# Side-chain swaps in a minibinder against an Oceanithermus cell wall anchor protein

A surface built mostly from beta strands poses a mixed chemical problem: a binder must cover nonpolar side chains while leaving nearby polar groups with partners or water. Here the target is an LPXTG cell wall anchor domain-containing protein from Oceanithermus, and the site mixes leucine, alanine and threonine with acidic residues and accessible backbone.

Target sequence: MRWAFLLALLLFPWALGHSGDLEVEDLRIRLTREGAFLEGRFYYPNGDDPLTLEVVATDRGEGVLEVRRSGVWEAVPAVRVRYGITNVGPSTELRIRLTGGPYRPGEEVPVTFLFPAGALHTVSARVVGTGLRTWTLFLAAGASLLALAAFKTRRRAGSG

The starting minibinder has 77 residues: MKKKISKALKKIVKFLFKNGINPPDITLDKDGPKPIFLKTDKDGTEYYAEKKDGYFTVYEKKGDKKTELFKLNIKEQ

Here is the predicted structure of the unmutated complex.
């Protein structure tokens, strides 16, 4: 009977959703001289009730929620995640500074977000850092120096 | 009330991470009709969480045998 199928559909939407249907996209842990910070996007597709985020944890540390107020980062006990997209990172108005560690470039680190309704959501974050960028810069500098040396050699040889 | 539930969640997450279990999506403020599956080890041992009678428990299941690993009173936290 079609009624049994419809009842199952009505019951399953609640079983399919994660805590408040929040999606965490492009999550990464960025290593800087100031510490380790989460970067990414929160996508919250429901406009009815904002989510309150209070606690962030990893397998080796905790997150400190910080908001930019008057050009200064201020730790706050909670943030509200509203309908739509909320960007997270040091270049936004919300950053999450990770304690603990170590966080090593290339690792996949589980990050758990805890909400006051007694719900949690875990997303894997890749650690990105200066180690890879340092090698890239080192290689680029080396290539530039070799190119300059080769150019000078050609001029001396009287390529005319 | 919300602060007690947040404390309980932190203890649960710390236990799961300490034991190499990535926490799944869990909601503590309602009794579920079924245990929550956490993971399967490479040897086939399954791990479950269950909220019952004001307690949150984590147990391993090997065949028909269940062994409790963690128990927390979530009404008193």
């Amino acid at each position: 009977m079609r009624w049994a199928f419809l009842l199952a559909l009505l019951l399953f939407p609640w079983a399919l959703g994660h805590s408040g249907d929040l999606e965490v996209e492009d999550l990464r842990i960025r290593l800087t001289r100031e510490g380790a910070f989460l970067e990414g996007r929160f996508y919250y597709p429901n406009g009815d009730d904002p989510l309150t985020l209070e606690v962030v944890a990893t397998d080796r540390g905790e997150g400190v929620l910080e908001v930019r107020r008057s050009g200064v980062w201020e730790a706050v006990p909670a943030v509200r995640v509203r309908y739509g997209i909320t960007n997270v990172g040091p270049s936004t108005e919300l950053r999450i500074r990770l304690t603990g560690g170590p966080y090593r470039p290339g690792e996949e680190v589980p990050v758990t977000f805890l909400f006051p309704a007694g719900a949690l959501h875990t997303v894997s974050a890749r650690v990105v850092g200066t180690g890879l960028r340092t090698w890239t810069l080192f290689l680029a500098a080396g290539a530039s120096l070799l190119a300059l040396a080769a150019f000078k050699t050609r001029r001396r040889a009287g390529s005319g | 009330m919300k602060k007690k539930i947040s404390k309980a969640l932190k203890k649960i997450v710390k236990f799961l991470f300490k034991n190499g279990i990535n926490p799944p999506d869990i909601t503590l403020d309602k009794d579920g009709p079924k245990p929550i599956f956490l993971k399967t080890d490479k040897d086939g041992t399954e791990y479950y969480a269950e909220k019952k009678d004001g307690y949150f428990t984590v147990y391993e299941k090997k065949g028909d045998k269940k062994t409790e690993l963690f128990k927390l009173n979530i009404k008193e936290q």

It meets the target through its first helix and the following loop. Each design is compared with the reference, meaning the best design so far, initially this one. All structures and outcomes here come from computation rather than measurement.

Design 1. For the K2M and D25V variant, predicted affinity declines sharply. In the reference, binder K2 on the helix only grazes target P116, while D25 in the binder loop lies against target H121 and hydrogen-bonds to it. Valine's side chain cannot make that bond, a plausible cause, but the variant has no reliable pose and neither swap is isolated.

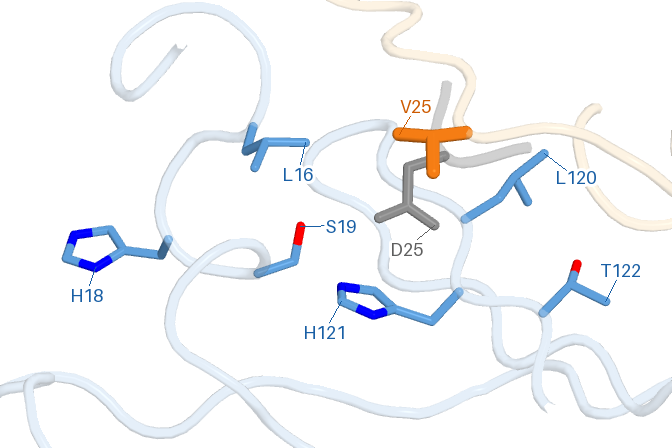
D25V near target L120, H121 and T122, with the old side chain gray, the new one orange and target residues blue. Here and below, any dashes link polar atoms that lie close in one sampled model; the text counts only contacts that most of the models share.

Design 2. The D29Y variant and the reference are predicted to bind about the same. This binder loop position rests against target A117 as either aspartate or tyrosine. The ring finds no additional partner, and the swap is not kept.

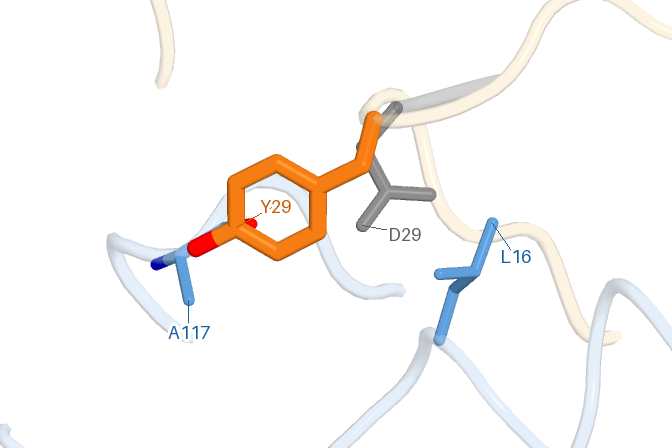
D29Y near target L16 and A117, with the old binder laid onto the new pose.

Design 3. For D25F, the computed verdict is detrimental. The variant cannot be placed with confidence, so its contacts are unknown. This swap stands alone, however, and suggests that nonpolar bulk is a poor substitute for the hydrogen bond from binder D25 to target H121.

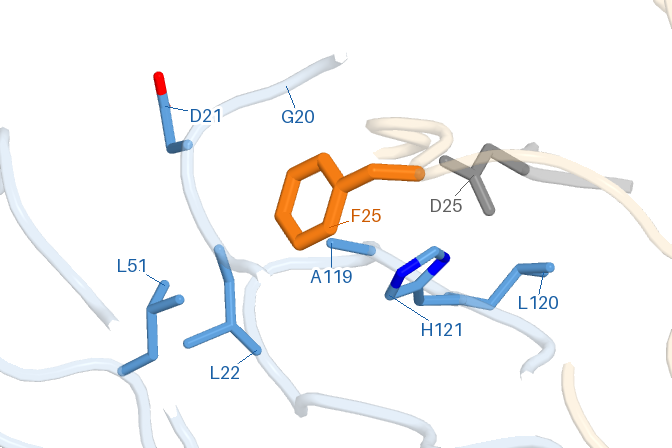
D25F near target A119, L120 and H121.

Design 4. K10M with F17Q renders the binder far less potent in predicted binding. In the reference helix, K10 touches target V55, and F17 spreads across target T58, D59, P110 and T112. Proline rings and threonine methyl groups suit an aromatic face, which glutamine lacks. That may explain the loss, although no dependable pose emerges and K10M could contribute.

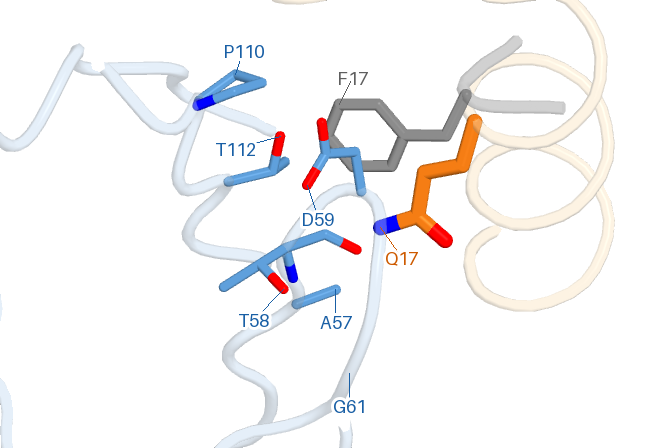
F17Q near target T58, D59, P110 and T112, with the variant laid onto the earlier design's pose.

Design 5. In this binder, K2R with F17G reduces predicted binding. Arginine preserves the charge at a position that scarcely reaches target P116. Glycine removes the ring covering target T58, D59, P110 and T112, and also tends to destabilize helices. F17G is therefore the likelier cause, but the new arrangement is too uncertain to inspect.

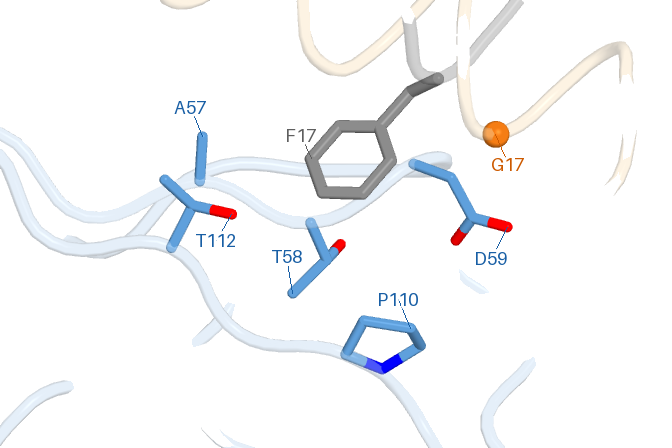
F17G near target A57, T58, D59, P110 and T112.

Design 6. For the K10E and F17Q variant, modelled affinity falls steeply. The binder again loses its ring at position 17, and the lysine beside target V55 becomes an acid, which this acidic site might repel. No trustworthy pose results. The similarly large loss in design 4 points toward the shared F17Q without isolating it.

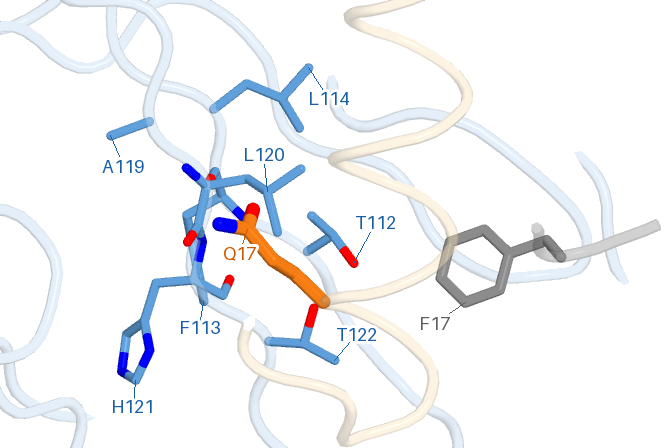
F17Q near target T112, L114 and L120, with the variant laid onto the earlier design's pose.

Design 7. Set against the reference, the T27N variant is predicted to bind tighter. Binder T27 only skims target A117, G118 and A119, whereas N27 settles against A119. Binder K2 also gains contact with target P116. Asparagine lacks threonine's branching next to the backbone, which may let the loop fit more closely. This design becomes the reference.

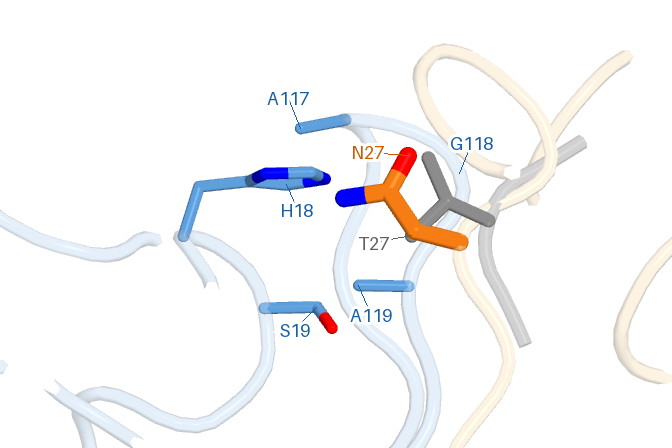
T27N near target A117, G118 and A119.

Design 8. The computed verdict on F17S with L28V is strongly detrimental. In the reference, binder F17 covers target A57, T58, D59, P110 and T112, while binder L28 touches target G118 and shares a backbone hydrogen bond with it. Serine is probably too small and polar to replace the ring, and valine might distort the loop. Without a credible pose, both explanations remain tentative.

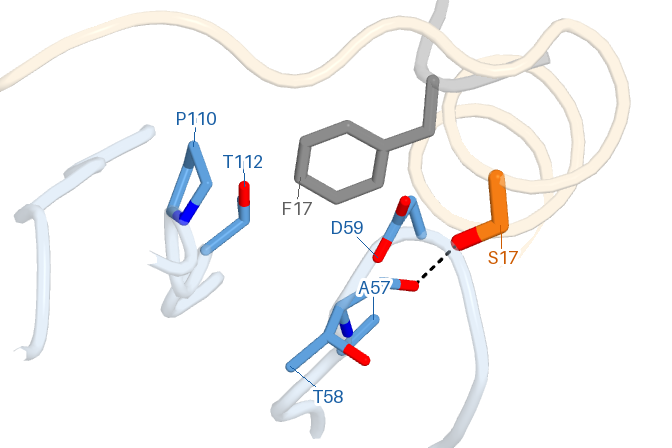
F17S near target A57, T58, D59, P110 and T112.

Design 9. L9A with D29E renders the binder more potent in predicted binding. On the helix, L9 reaches target L114, G118 and A119, while A9 keeps only L114. In the loop, D29 merely brushes the target, but E29 lies against target A117 and forms a backbone-to-backbone hydrogen bond with it. Binder V13 gains target L120 and binder P23 gains target T112, although a salt bridge from binder K10 to target E62 disappears. Small, helix-friendly alanine may let the interface resettle, but the credit belongs to the pair. Both swaps join T27N in the reference.

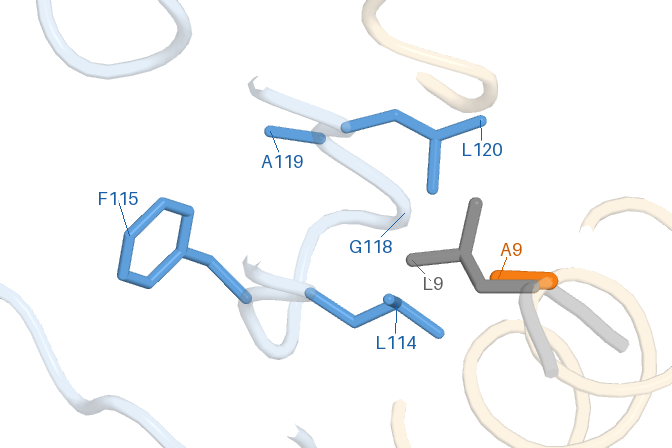
L9A near target L114, G118, A119 and L120.

Design 10. In this binder, S6I with N73P leaves predicted binding essentially unaltered. Helix residue S6 hydrogen-bonds to target E54, whereas I6 leans on E54 and L114, possibly an even trade of polar bonding for packing. Position 73, in the binder's fourth strand, has no lasting target contact either way. Neither swap is kept.

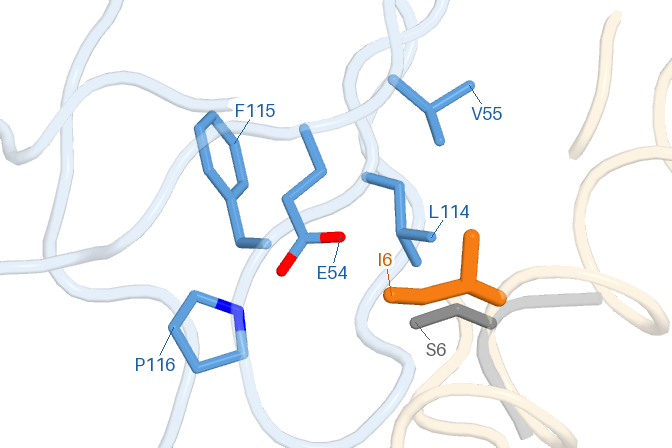
S6I near target E54, V55 and L114.

Design 11. For the D25G and D31E variant, predicted affinity drops greatly. In the reference, binder D25 hydrogen-bonds to target H121 and the backbone of T122; glycine loses these bonds and just grazes L120. Binder L28 gains contact with target L120, but binder I26 loses its packing there, and binder E29 loses its backbone bond to target A117. Binder loop position 31 makes no steady contact before or after, so D25G probably unsettles the loop.

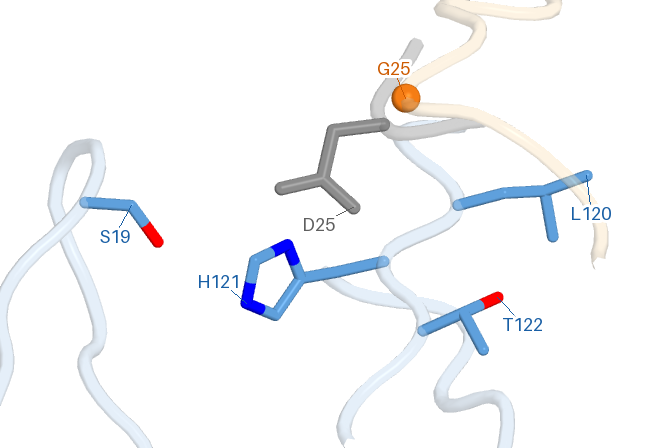
D25G near target L120, H121 and T122.

Design 12. Compared with the reference, the F17Y and P23Q variant is expected to bind far more weakly. Tyrosine adds a hydroxyl that may be hard to accommodate where binder F17 meets target A57, T58, D59, P110 and T112. Glutamine removes the rigidity of binder P23, which touches target T112 and hydrogen-bonds through its backbone to T122. The pose is unresolved, and either swap could be responsible.

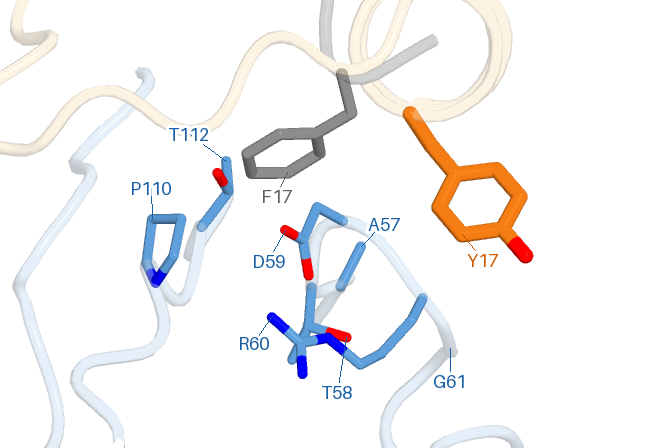
F17Y near target T58, D59, P110 and T112.

Design 13. For S6Y with P24W, the modelled verdict is strongly detrimental. Binder S6 hydrogen-bonds to target E54, and binder P24 lightly touches target L120. Large rings might crowd these positions, or losing proline might loosen the loop, but there is no reliable pose to explain the result.

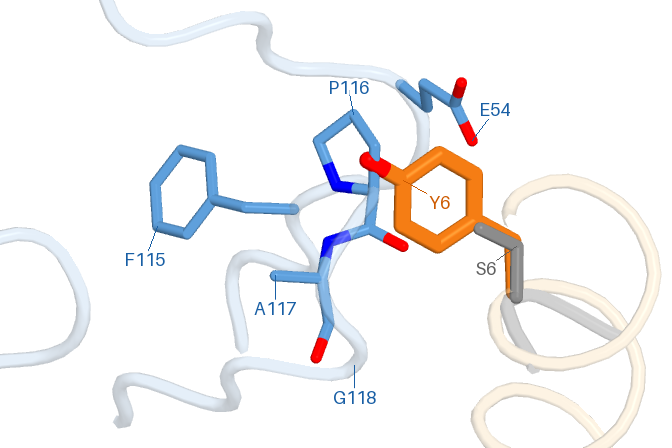
S6Y near target E54, F115 and P116, with the variant laid onto the earlier design's pose.

Design 14. F17M with P24K makes the binder much less potent in computed binding. M17 retains the ring's partners except target A57, and K24 only skims target L120 and H121. Binder N22 and P23 gain contacts around target T122 and L120. Further along the binder loop, D25 loses its bond to the T122 backbone, L28 its packing against G118, and E29 its backbone bond to A117. Flexible side chains replacing rigid ones may shift the loop, though their effects cannot be separated.

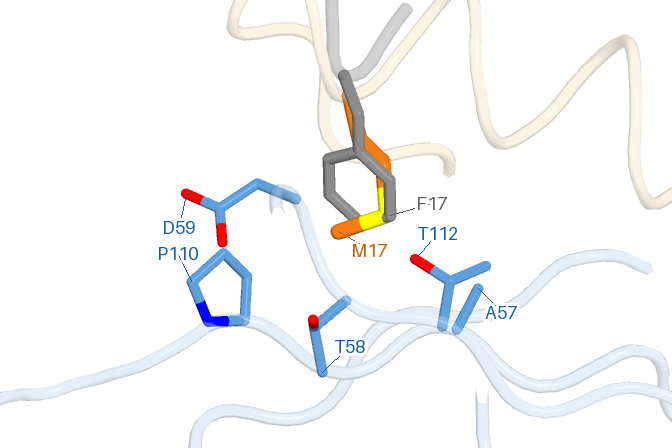
F17M near target A57, T58, D59, P110 and T112.

Design 15. In this binder, L72E does not appreciably alter predicted binding. The position lies in the binder's fourth strand, and neither side chain steadily engages the target, which probably explains the indifference. The reference remains design 9.

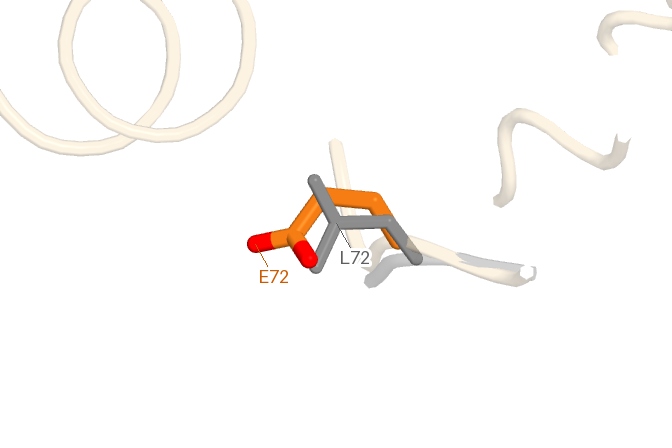
L72E, with no target residue close enough to be drawn.

Design 16. For the V13Y and N22Y variant, predicted affinity improves. On the helix, Y13 keeps valine's contacts with target T112 and L120 and exchanges L114 for A57. In the loop, Y22 keeps target P110, adds contact with T122, and hydrogen-bonds to the backbone of T122 and S124. Binder A9 moves from target L114 to G118 and L120, binder P23 moves from target T112 to T122, and binder K10 leaves target V55. Tyrosine's broad ring and polar tip seem suited to this mixed surface, although neither swap is tested alone. Both are kept.

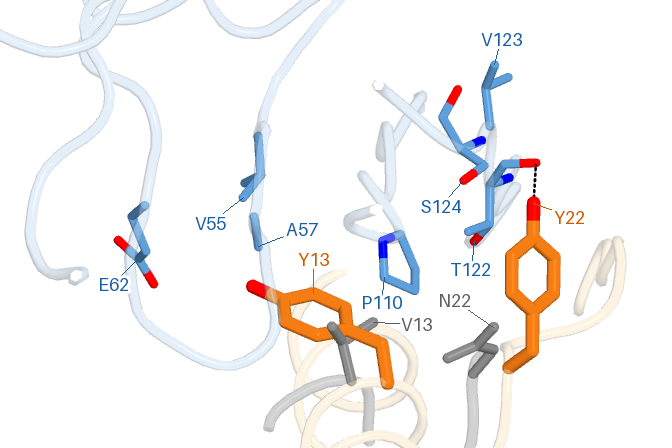
V13Y and N22Y near target A57, P110, T122 and S124.

Design 16 is the best overall, and is predicted to bind far better than the start. It carries L9A, V13Y, N22Y, T27N and D29E.

Final sequence: MKKKISKAAKKIYKFLFKNGIYPPDINLEKDGPKPIFLKTDKDGTEYYAEKKDGYFTVYEKKGDKKTELFKLNIKEQ

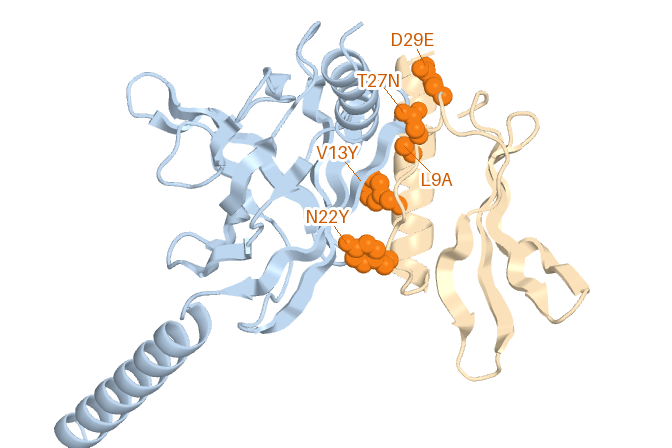
The final complex, with the target pale blue, the binder pale orange and side chains that differ from the start shown as orange spheres.

On the binder helix, the predictions favor phenylalanine at 17 over target T58, D59 and T112, tyrosine at 13 against target A57, T112 and L120, and small alanine at 9. In the binder loop, they favor tyrosine at 22 reaching the target backbone, aspartate at 25 bonding to target H121, asparagine at 27 and glutamate at 29. The gains at 9 and 29, and at 13 and 22, are supported only as pairs. Binder I26 and L28 supply backbone hydrogen bonds to target L120 and G118, so loop shape probably matters alongside side-chain chemistry.

The predictions tolerate the swaps tried at binder positions 72 and 73, and isoleucine at 6 in its tested pairing. They disfavor every design that replaces binder D25 with a nonpolar residue or glycine, and every design that replaces F17, P23 or P24, although those last positions change only alongside other swaps. Overall, they favor aromatic cover over the target's strands, beside a loop that keeps its prolines and its hydrogen bonds.